Side-chain substitutions in a minibinder for a bacterial HU protein

The target, a bacterial HU family DNA-binding protein: MAKKPAKKKWGKPTKKAATKKTTKTKTMTAKPIKLPKKREASRPRNTQTLSYTFSEFVENVKDFCGLPKRSEAKEICEDIANFIKDSLRRGYKIPLLGLGKLYVRQSKARMGRNPQTGEMVHIPARKRVRFSAAKALKEAVL

The starting minibinder, 80 residues long: SDNDEIVANVIRIFFFLIAIFFPELGREKERIKRKLEEGGANALAEVIDDMERLVRRRQPPGSPGFTLLMRTVRAARKYA

This is the structural model for those sequences.
């Protein structure tokens, strides 16, 4: 009754020995890695606005990327957001592969005319966050 | 195994983040990606080590880029 405890973690030849009849099967050391089976986003619960909540967005990221926990997806999303904010604050431009580019544009301070009174007024410089959508994205949504 | 799938998914997030935010690392990313493609599950530990070396070599410690990329390295290692 010599049935071992079956603790065959990994060191031993697989139970899937795969027919050693051909004698040249030493190439079975690599294990394939499965891809996520489904890449589907669920619908937003709010059918009027069709807007995700942040919680729904994170859940979809978890499922779409095949992450095991919502908390890990949330932390990655938050780190991405912090990276983007800090980069934009520093004046860096952020390419988003296939989607477009995020950047900050600054208008210069200038003098302008008040249309109500005709007086010249100082218009201060302004920073504005801009997104420039890539052509491929614009076309994908038509 | 299921853990190997999770690790691979995290590694693909790392590759995605580099493709989007750090395109200057693209050549090094492709070298690491090729190791994963060639070795499958047997290469996961080496790939994670290469990922960490890349981050530590190319990202200033404490920077937002270091934090972002290193989080994915740590997540992959957690399930490895």
């Amino acid at each position: 009754m010599a049935k071992k405890p079956a603790k065959k973690k990994w060191g031993k030849p697989t139970k899937k020995a795969a027919t050693k009849k051909t004698t040249k099967t030493k190439t079975m050391t690599a294990k394939p890695i499965k891809l996520p089976k489904k890449r589907e986003a669920s619908r937003p619960r709010n059918t009027q606005t069709l807007s995700y909540t942040f919680s729904e967005f994170v859940e979809n990221v978890k499922d779409f990327c095949g992450l095991p926990k919502r908390s890990e997806a949330k932390e990655i999303c938050e780190d991405i957001a912090n990276f983007i904010k800090d980069s934009l604050r520093r004046g860096y431009k952020i390419p988003l592969l296939g989607l477009g580019k995020l950047y900050v544009r600054q208008s210069k301070a200038r003098m302008g005319r008040n249309p109500q009174t005709g007086e010249m007024v100082h218009i201060p410089a302004r920073k504005r966050v801009r997104f420039s959508a890539a052509k491929a994205l614009k076309e994908a949504v038509l | 195994s299921d853990n190997d799938e999770i690790v691979a998914n995290v590694i693909r997030i790392f590759f995605f983040l580099i493709a989007i935010f750090f395109p200057e690392l693209g050549r090094e990313k492709e070298r690491i990606k090729r190791k994963l493609e060639e070795g499958g599950a047997n290469a996961l530990a080496e790939v994670i080590d290469d990922m960490e070396r890349l981050v530590r070599r190319r990202q200033p410690p404490g920077s937002p880029g270091f934090t972002l990329l290193m989080r994915t390295v740590r997540a992959a290692r957690k399930y490895a």

The site centred on a hydrophobic patch formed by target Ile80, Phe83 and Ile84 on a helix and Ile94 and Leu96 on a strand. Acidic Glu72, Glu75, Asp79 and Asp86 ran alongside, and target loops around Ile33 and Pro68 extended the surface. The binder approached mainly with its first and fourth helices. All structures and outcomes here were computed, and nothing was measured in a laboratory.

1. The pair p.Arg12Phe and p.Leu36Phe was predicted to bind worse than the start. Binder Arg12, in helix 1, had rested on target Pro36, and Leu36, in helix 2, on target Ile33. Neither phenylalanine could be placed reliably, so the contacts offered no explanation, and the starting design was kept.

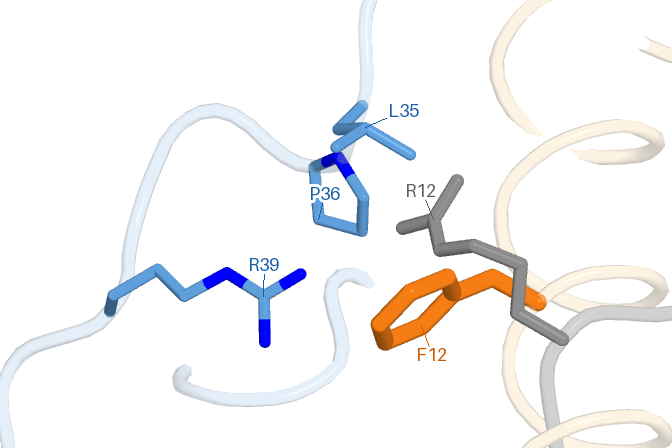
The substitution p.Arg12Phe, with the old side chain in gray, the new one in orange, and target Leu35, Pro36 and Arg39 in blue. The close-ups each come from a single predicted structure, whose polar contacts are dashed; some don't hold up in repeat predictions, and the text doesn't count them.

2. In helix 1, p.Ile20Gln was predicted to be advantageous. Glutamine lay against target Leu96 and Leu97 as isoleucine had, and added a hydrogen bond to the Leu97 backbone. Isoleucine, branched near its main chain and unable to hydrogen-bond through its side chain, may have fitted this spot poorly. This became the best design so far.

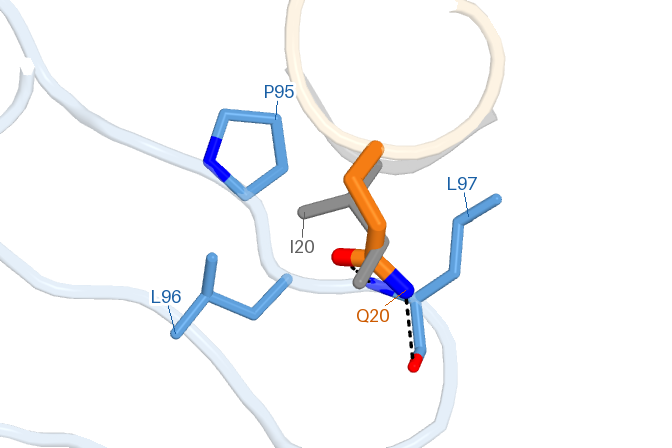
The substitution p.Ile20Gln beside target Pro95, Leu96 and Leu97.

3. Adding p.Ile6Thr and p.Pro64Ser gave a design expected to be a stronger binder. Binder position 6 met target Pro68 with either side chain. In helix 4, Ser64 kept proline's contacts with target Phe83 and Asp86 and also hydrogen-bonded to Asp86. That bond was a plausible contributor, although the substitutions were not tested separately. Both were carried forward.

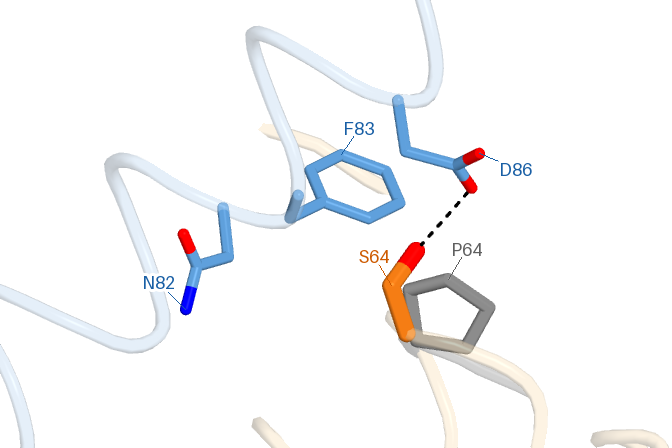
The substitution p.Pro64Ser with target Asn82, Phe83 and Asp86.

4. With p.Met51Ala, the design scored level with the best design so far. Neither residue at this helix 3 position made lasting contact with the target. Binder Leu44 settled against target Ile33 without evident benefit, and methionine stayed.

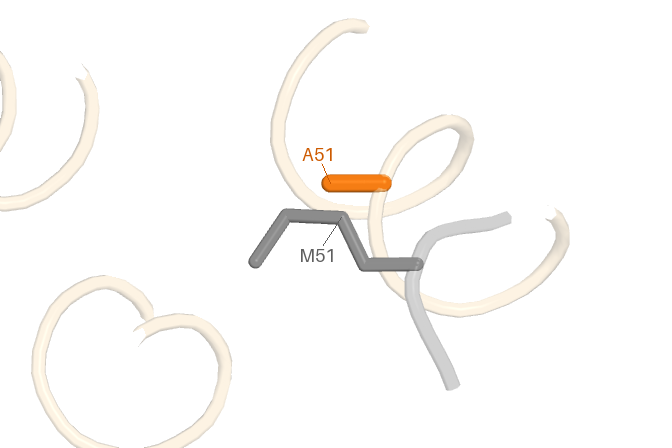
The substitution p.Met51Ala, with no target residue near enough to draw.

5. The design carrying p.Ala75Leu was predicted to bind better. Alanine in helix 4 had made no consistent contact, whereas leucine reached target Glu72. Glutamate has a nonpolar stretch beneath its charged tip, and the longer side chain probably filled space against it. Leu75 joined the best design so far.

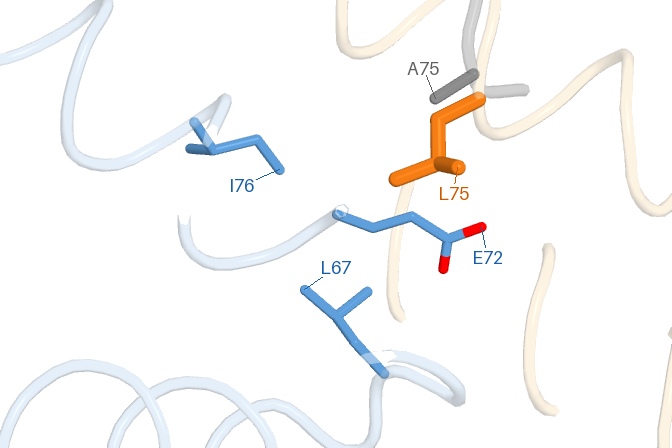
The substitution p.Ala75Leu among target Leu67, Glu72 and Ile76.

6. One helical turn away, p.Thr72Trp was predicted to be severely damaging. Binder Thr72 had only grazed target Ile76, while tryptophan pressed on both Leu67 and Ile76. Binder Ile13 lost its contact with Leu67, binder Arg71 lost Ile76, and binder Arg12 came near the like charge of target Arg39. The bulky ring seemed to displace its neighbours, and it was rejected.

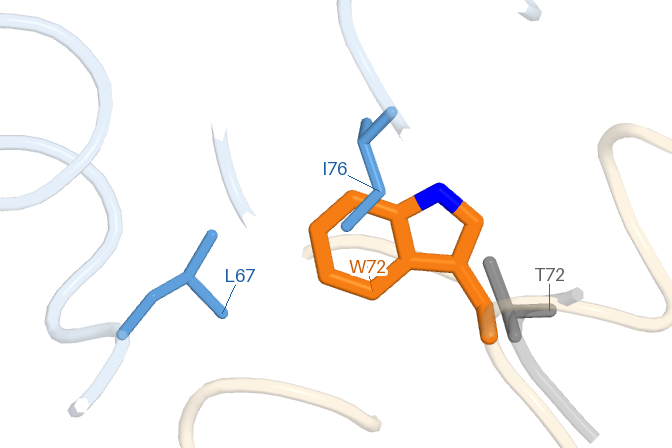
The substitution p.Thr72Trp with target Leu67 and Ile76.

7. In helix 1, p.Glu5Trp was predicted to be tolerated, with no gain. Glutamate had skimmed the target loop from Ile33 to Leu35, and tryptophan lay more fully on Lys34, Leu35 and Pro36. Covering more of this loop apparently added little, so Glu5 remained.

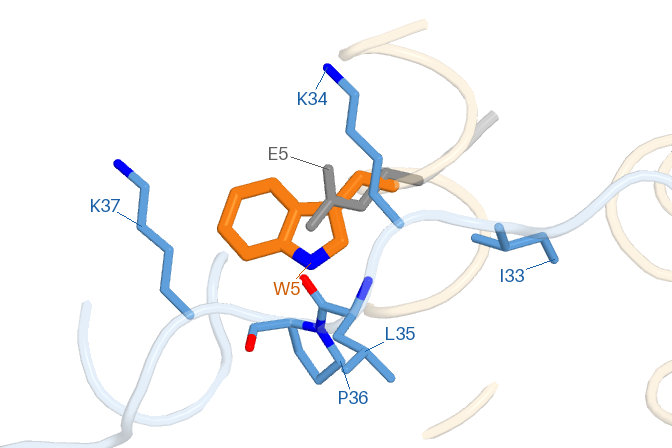
The substitution p.Glu5Trp along target residues Ile33 to Lys37.

8. Together, p.Thr6Ile and p.Ala45Pro scored about the same as the best design so far and were not kept. The restored isoleucine touched target Pro68 just as threonine had, and binder position 45 in helix 3 had no stable target partner either way. This hinted that Ser64 had mattered more in design 3, though the added proline clouded the comparison.

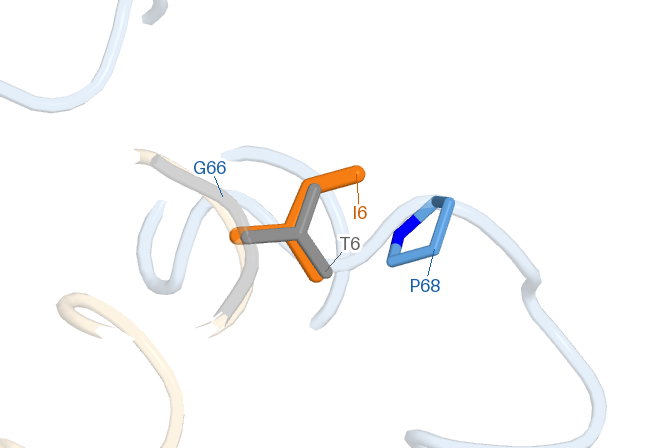
The substitution p.Thr6Ile near target Gly66 and Pro68.

9. Predicted binding was essentially unchanged by p.Gly39Ala in helix 2. Glycine had brushed target Ala30, and alanine brushed Ala30 and Lys31. An extra methyl group at this fringe probably buried very little surface, and glycine was retained.

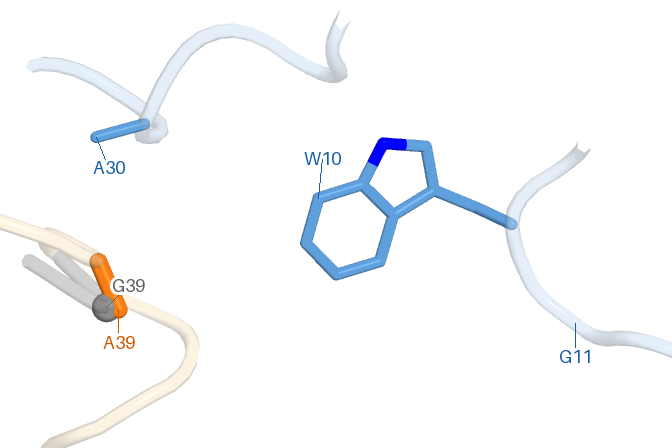
The substitution p.Gly39Ala with target Trp10, Gly11 and Ala30.

10. The substitution p.Ala8Trp was predicted to be neutral. Alanine in helix 1 had sat against target Ile33, but the much larger tryptophan found no lasting contact. That small contact therefore looked dispensable, though Ala8 stayed.

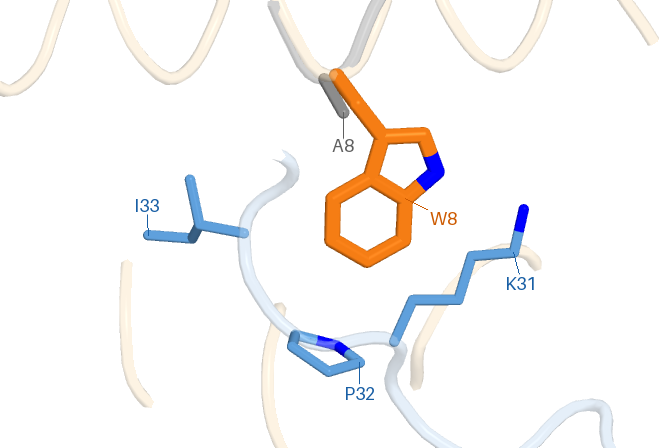
The substitution p.Ala8Trp near target Lys31, Pro32 and Ile33.

11. Combining p.Ser64Pro and p.Leu68Glu in helix 4 produced what was expected to be a far weaker binder. Proline gave up the hydrogen bond to target Asp86 and only grazed Phe83. Glutamate kept leucine's contacts with target Asp79 and Phe83 but lost Ile80, and it put a negative charge beside Asp79. Either substitution could have done the harm, and both were discarded.

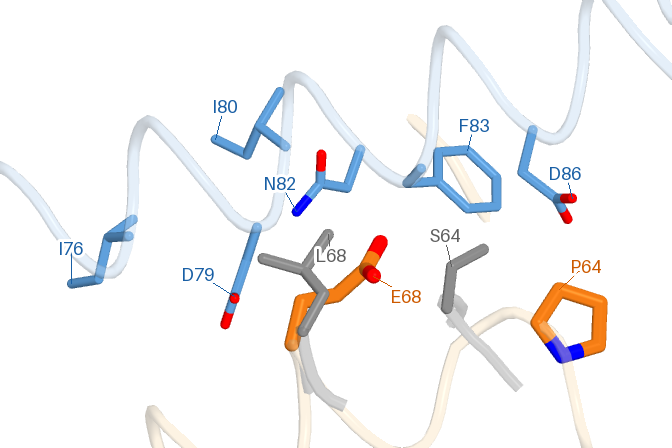
The substitutions p.Leu68Glu and p.Ser64Pro with target Asp79, Ile80, Phe83 and Asp86.

12. The p.Glu38Val design scored on a par with the best design so far. This helix 2 position traded a faint contact with target Ala30 for an equally faint one with Thr29. Its charge seemed unimportant at the rim of the site, and valine was not adopted.

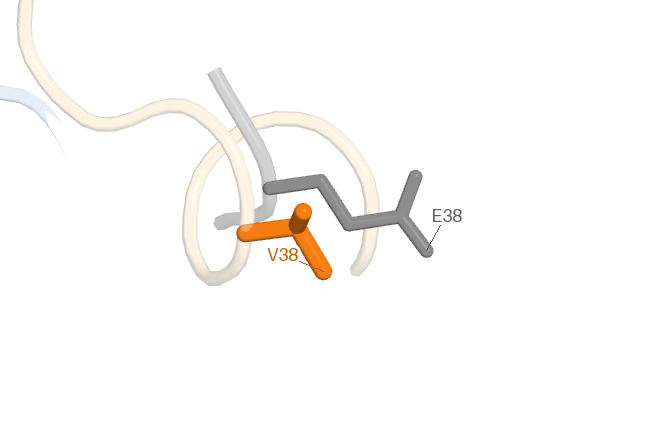
The substitution p.Glu38Val, with no target residue within drawing range.

13. In helix 4, p.Arg71His was predicted to bind about equally well. Arginine had formed salt bridges with target Glu75 and Asp79 and leaned on Ile76. Histidine lost Ile76 but hydrogen-bonded to both acids, which suggested that a polar partner could stand in for the salt bridges. Arg71 was kept.

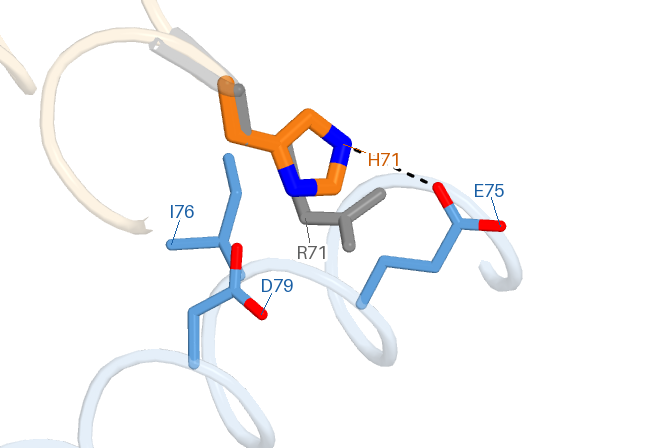
The substitution p.Arg71His facing target Glu75, Ile76 and Asp79.

14. The helix 1 pair p.Glu5Asp and p.Gln20Trp was predicted to be tolerated without improvement. Aspartate, like glutamate, stayed at the edge of the target's Ile33 loop. In the best design so far, Gln20 hydrogen-bonded to the backbone of target Pro95 as well as Leu97. Tryptophan kept the Leu97 bond and extended the packing from Leu96 and Leu97 to Leu99, perhaps offsetting the lost bond. Binder Arg12 and Leu44 also gained contacts with target Leu35 and Ile33, respectively. Neither substitution was carried forward.

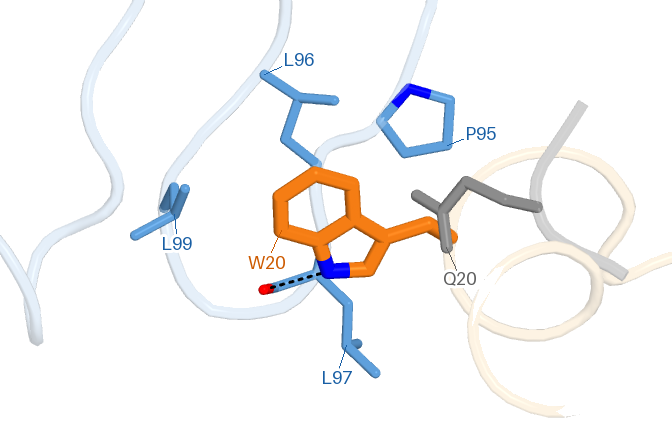
The substitution p.Gln20Trp with target Pro95, Leu96, Leu97 and Leu99.

15. Pairing p.Glu5Asp with p.Thr67Lys left predicted binding much as it was. Asp5 now rested on target Lys34, and Lys67 in helix 4 lay against target Asp79, which threonine had scarcely reached. Both paired opposite charges, yet neither formed a salt bridge, and the pair was set aside.

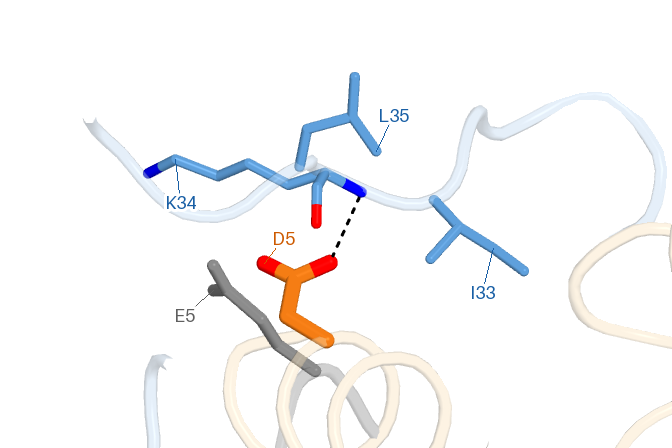
The substitution p.Glu5Asp beside target Ile33, Lys34 and Leu35.

16. With p.Arg12Tyr, the design was expected to be neither a stronger nor a weaker binder. Arginine's hydrogen bond to the backbone of target Ile33 gave way to tyrosine packing against Leu35. The exchange appeared roughly even, and Arg12 remained.

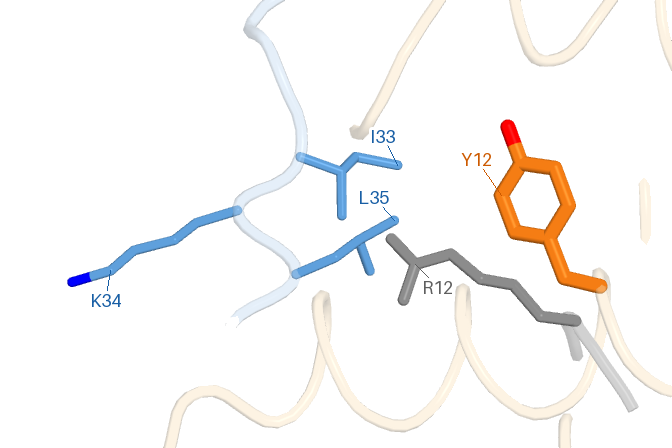
The substitution p.Arg12Tyr with target Ile33, Lys34 and Leu35.

17. The p.Gln20Ser design scored about level with the best design so far. Serine only skimmed target Pro95 and Leu97, without glutamine's backbone bonds. Those bonds therefore seemed optional, and the gain in design 2 may have owed more to removing isoleucine. Gln20 stayed.

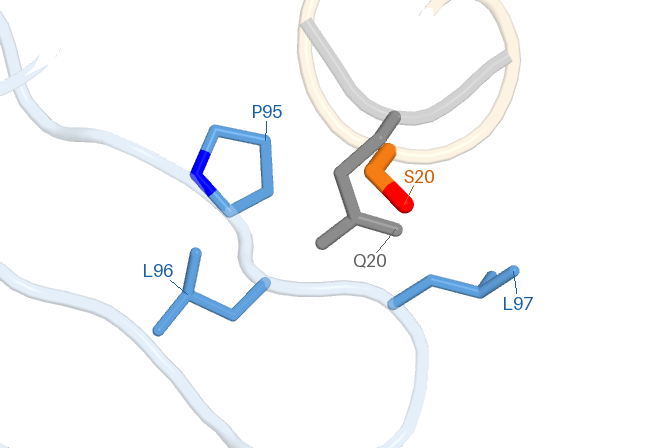
The substitution p.Gln20Ser near target Pro95, Leu96 and Leu97.

18. On its own, p.Leu68Tyr was predicted to bind far worse. Like glutamate earlier, tyrosine touched target Asp79 and Phe83 but lost Ile80. Binder Ser64 also lost its hold on target Phe83 and Asp86, including the hydrogen bond. The longer, polar-tipped ring probably could not fit where leucine had, and Leu68 was retained.

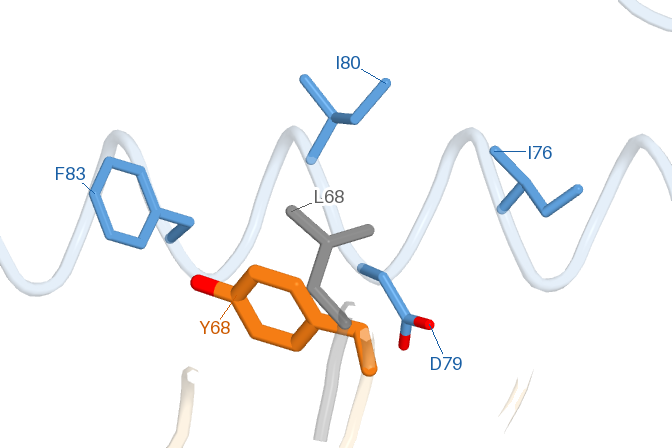
The substitution p.Leu68Tyr among target Ile76, Asp79, Ile80 and Phe83.

19. In helix 1, p.Glu5Tyr was predicted to be neutral. Tyrosine replaced glutamate's light touch on the loop with packing against target Lys34 and Pro36, and binder Asn9 gained a contact with target Cys65. As with tryptophan, an aromatic ring here brought no evident benefit, and it was not kept.

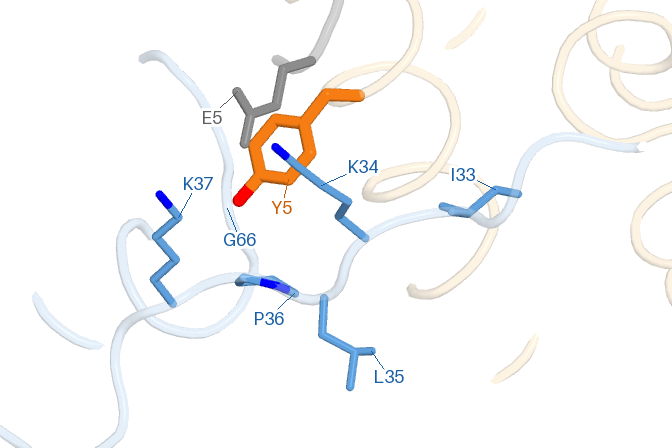
The substitution p.Glu5Tyr with target Ile33 to Lys37 and Gly66.

The best design overall was design 5, which carried p.Ile6Thr, p.Ile20Gln, p.Pro64Ser and p.Ala75Leu. It was predicted to bind far better than the start, with a confidently modelled interface.

Its sequence: SDNDETVANVIRIFFFLIAQFFPELGREKERIKRKLEEGGANALAEVIDDMERLVRRRQPPGSSGFTLLMRTVRLARKYA

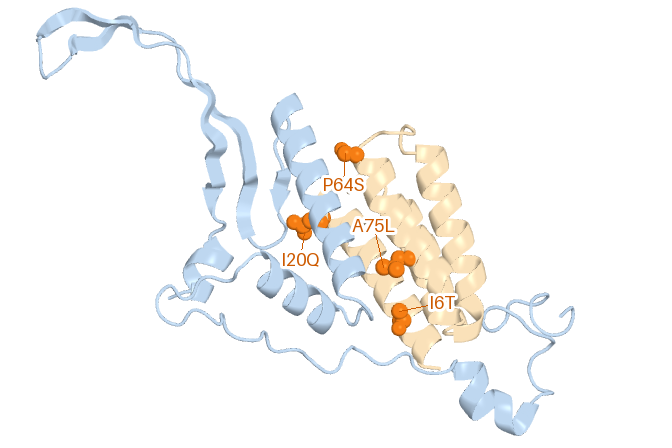
The whole final complex, with the target in pale blue, the binder in pale orange and the side chains that differ from the start as orange spheres.

The predictions favoured a binder that covered the target's hydrophobic patch with well-fitted nonpolar side chains. Binder Leu68, against target Ile80 and Phe83, had the clearest support. Binder Leu17, Phe21 and Phe22 shared that patch, while Asn9 and Ile13 met the target around Gly66 and Leu67, although none of these was varied.

Along the acidic target helix, the favoured arrangement was serine at binder position 64 for Asp86, a hydrogen-bond donor such as arginine or histidine at 71 for Glu75 and Asp79, and leucine at 75 against Glu72. The unvaried binder Lys78 and Tyr79 gave Glu72 its polar partners. At binder position 20, glutamine was preferred to isoleucine, and serine or tryptophan (the latter tested in a pair) did about as well as glutamine.

The predictions argued against tryptophan at binder position 72, tyrosine and probably glutamate at 68, and phenylalanines together at 12 and 36. Substitutions at binder positions 5, 8, 38 and 39 made little difference. Added bulk appeared most useful where it reached the target helix and left the neighbouring contacts intact.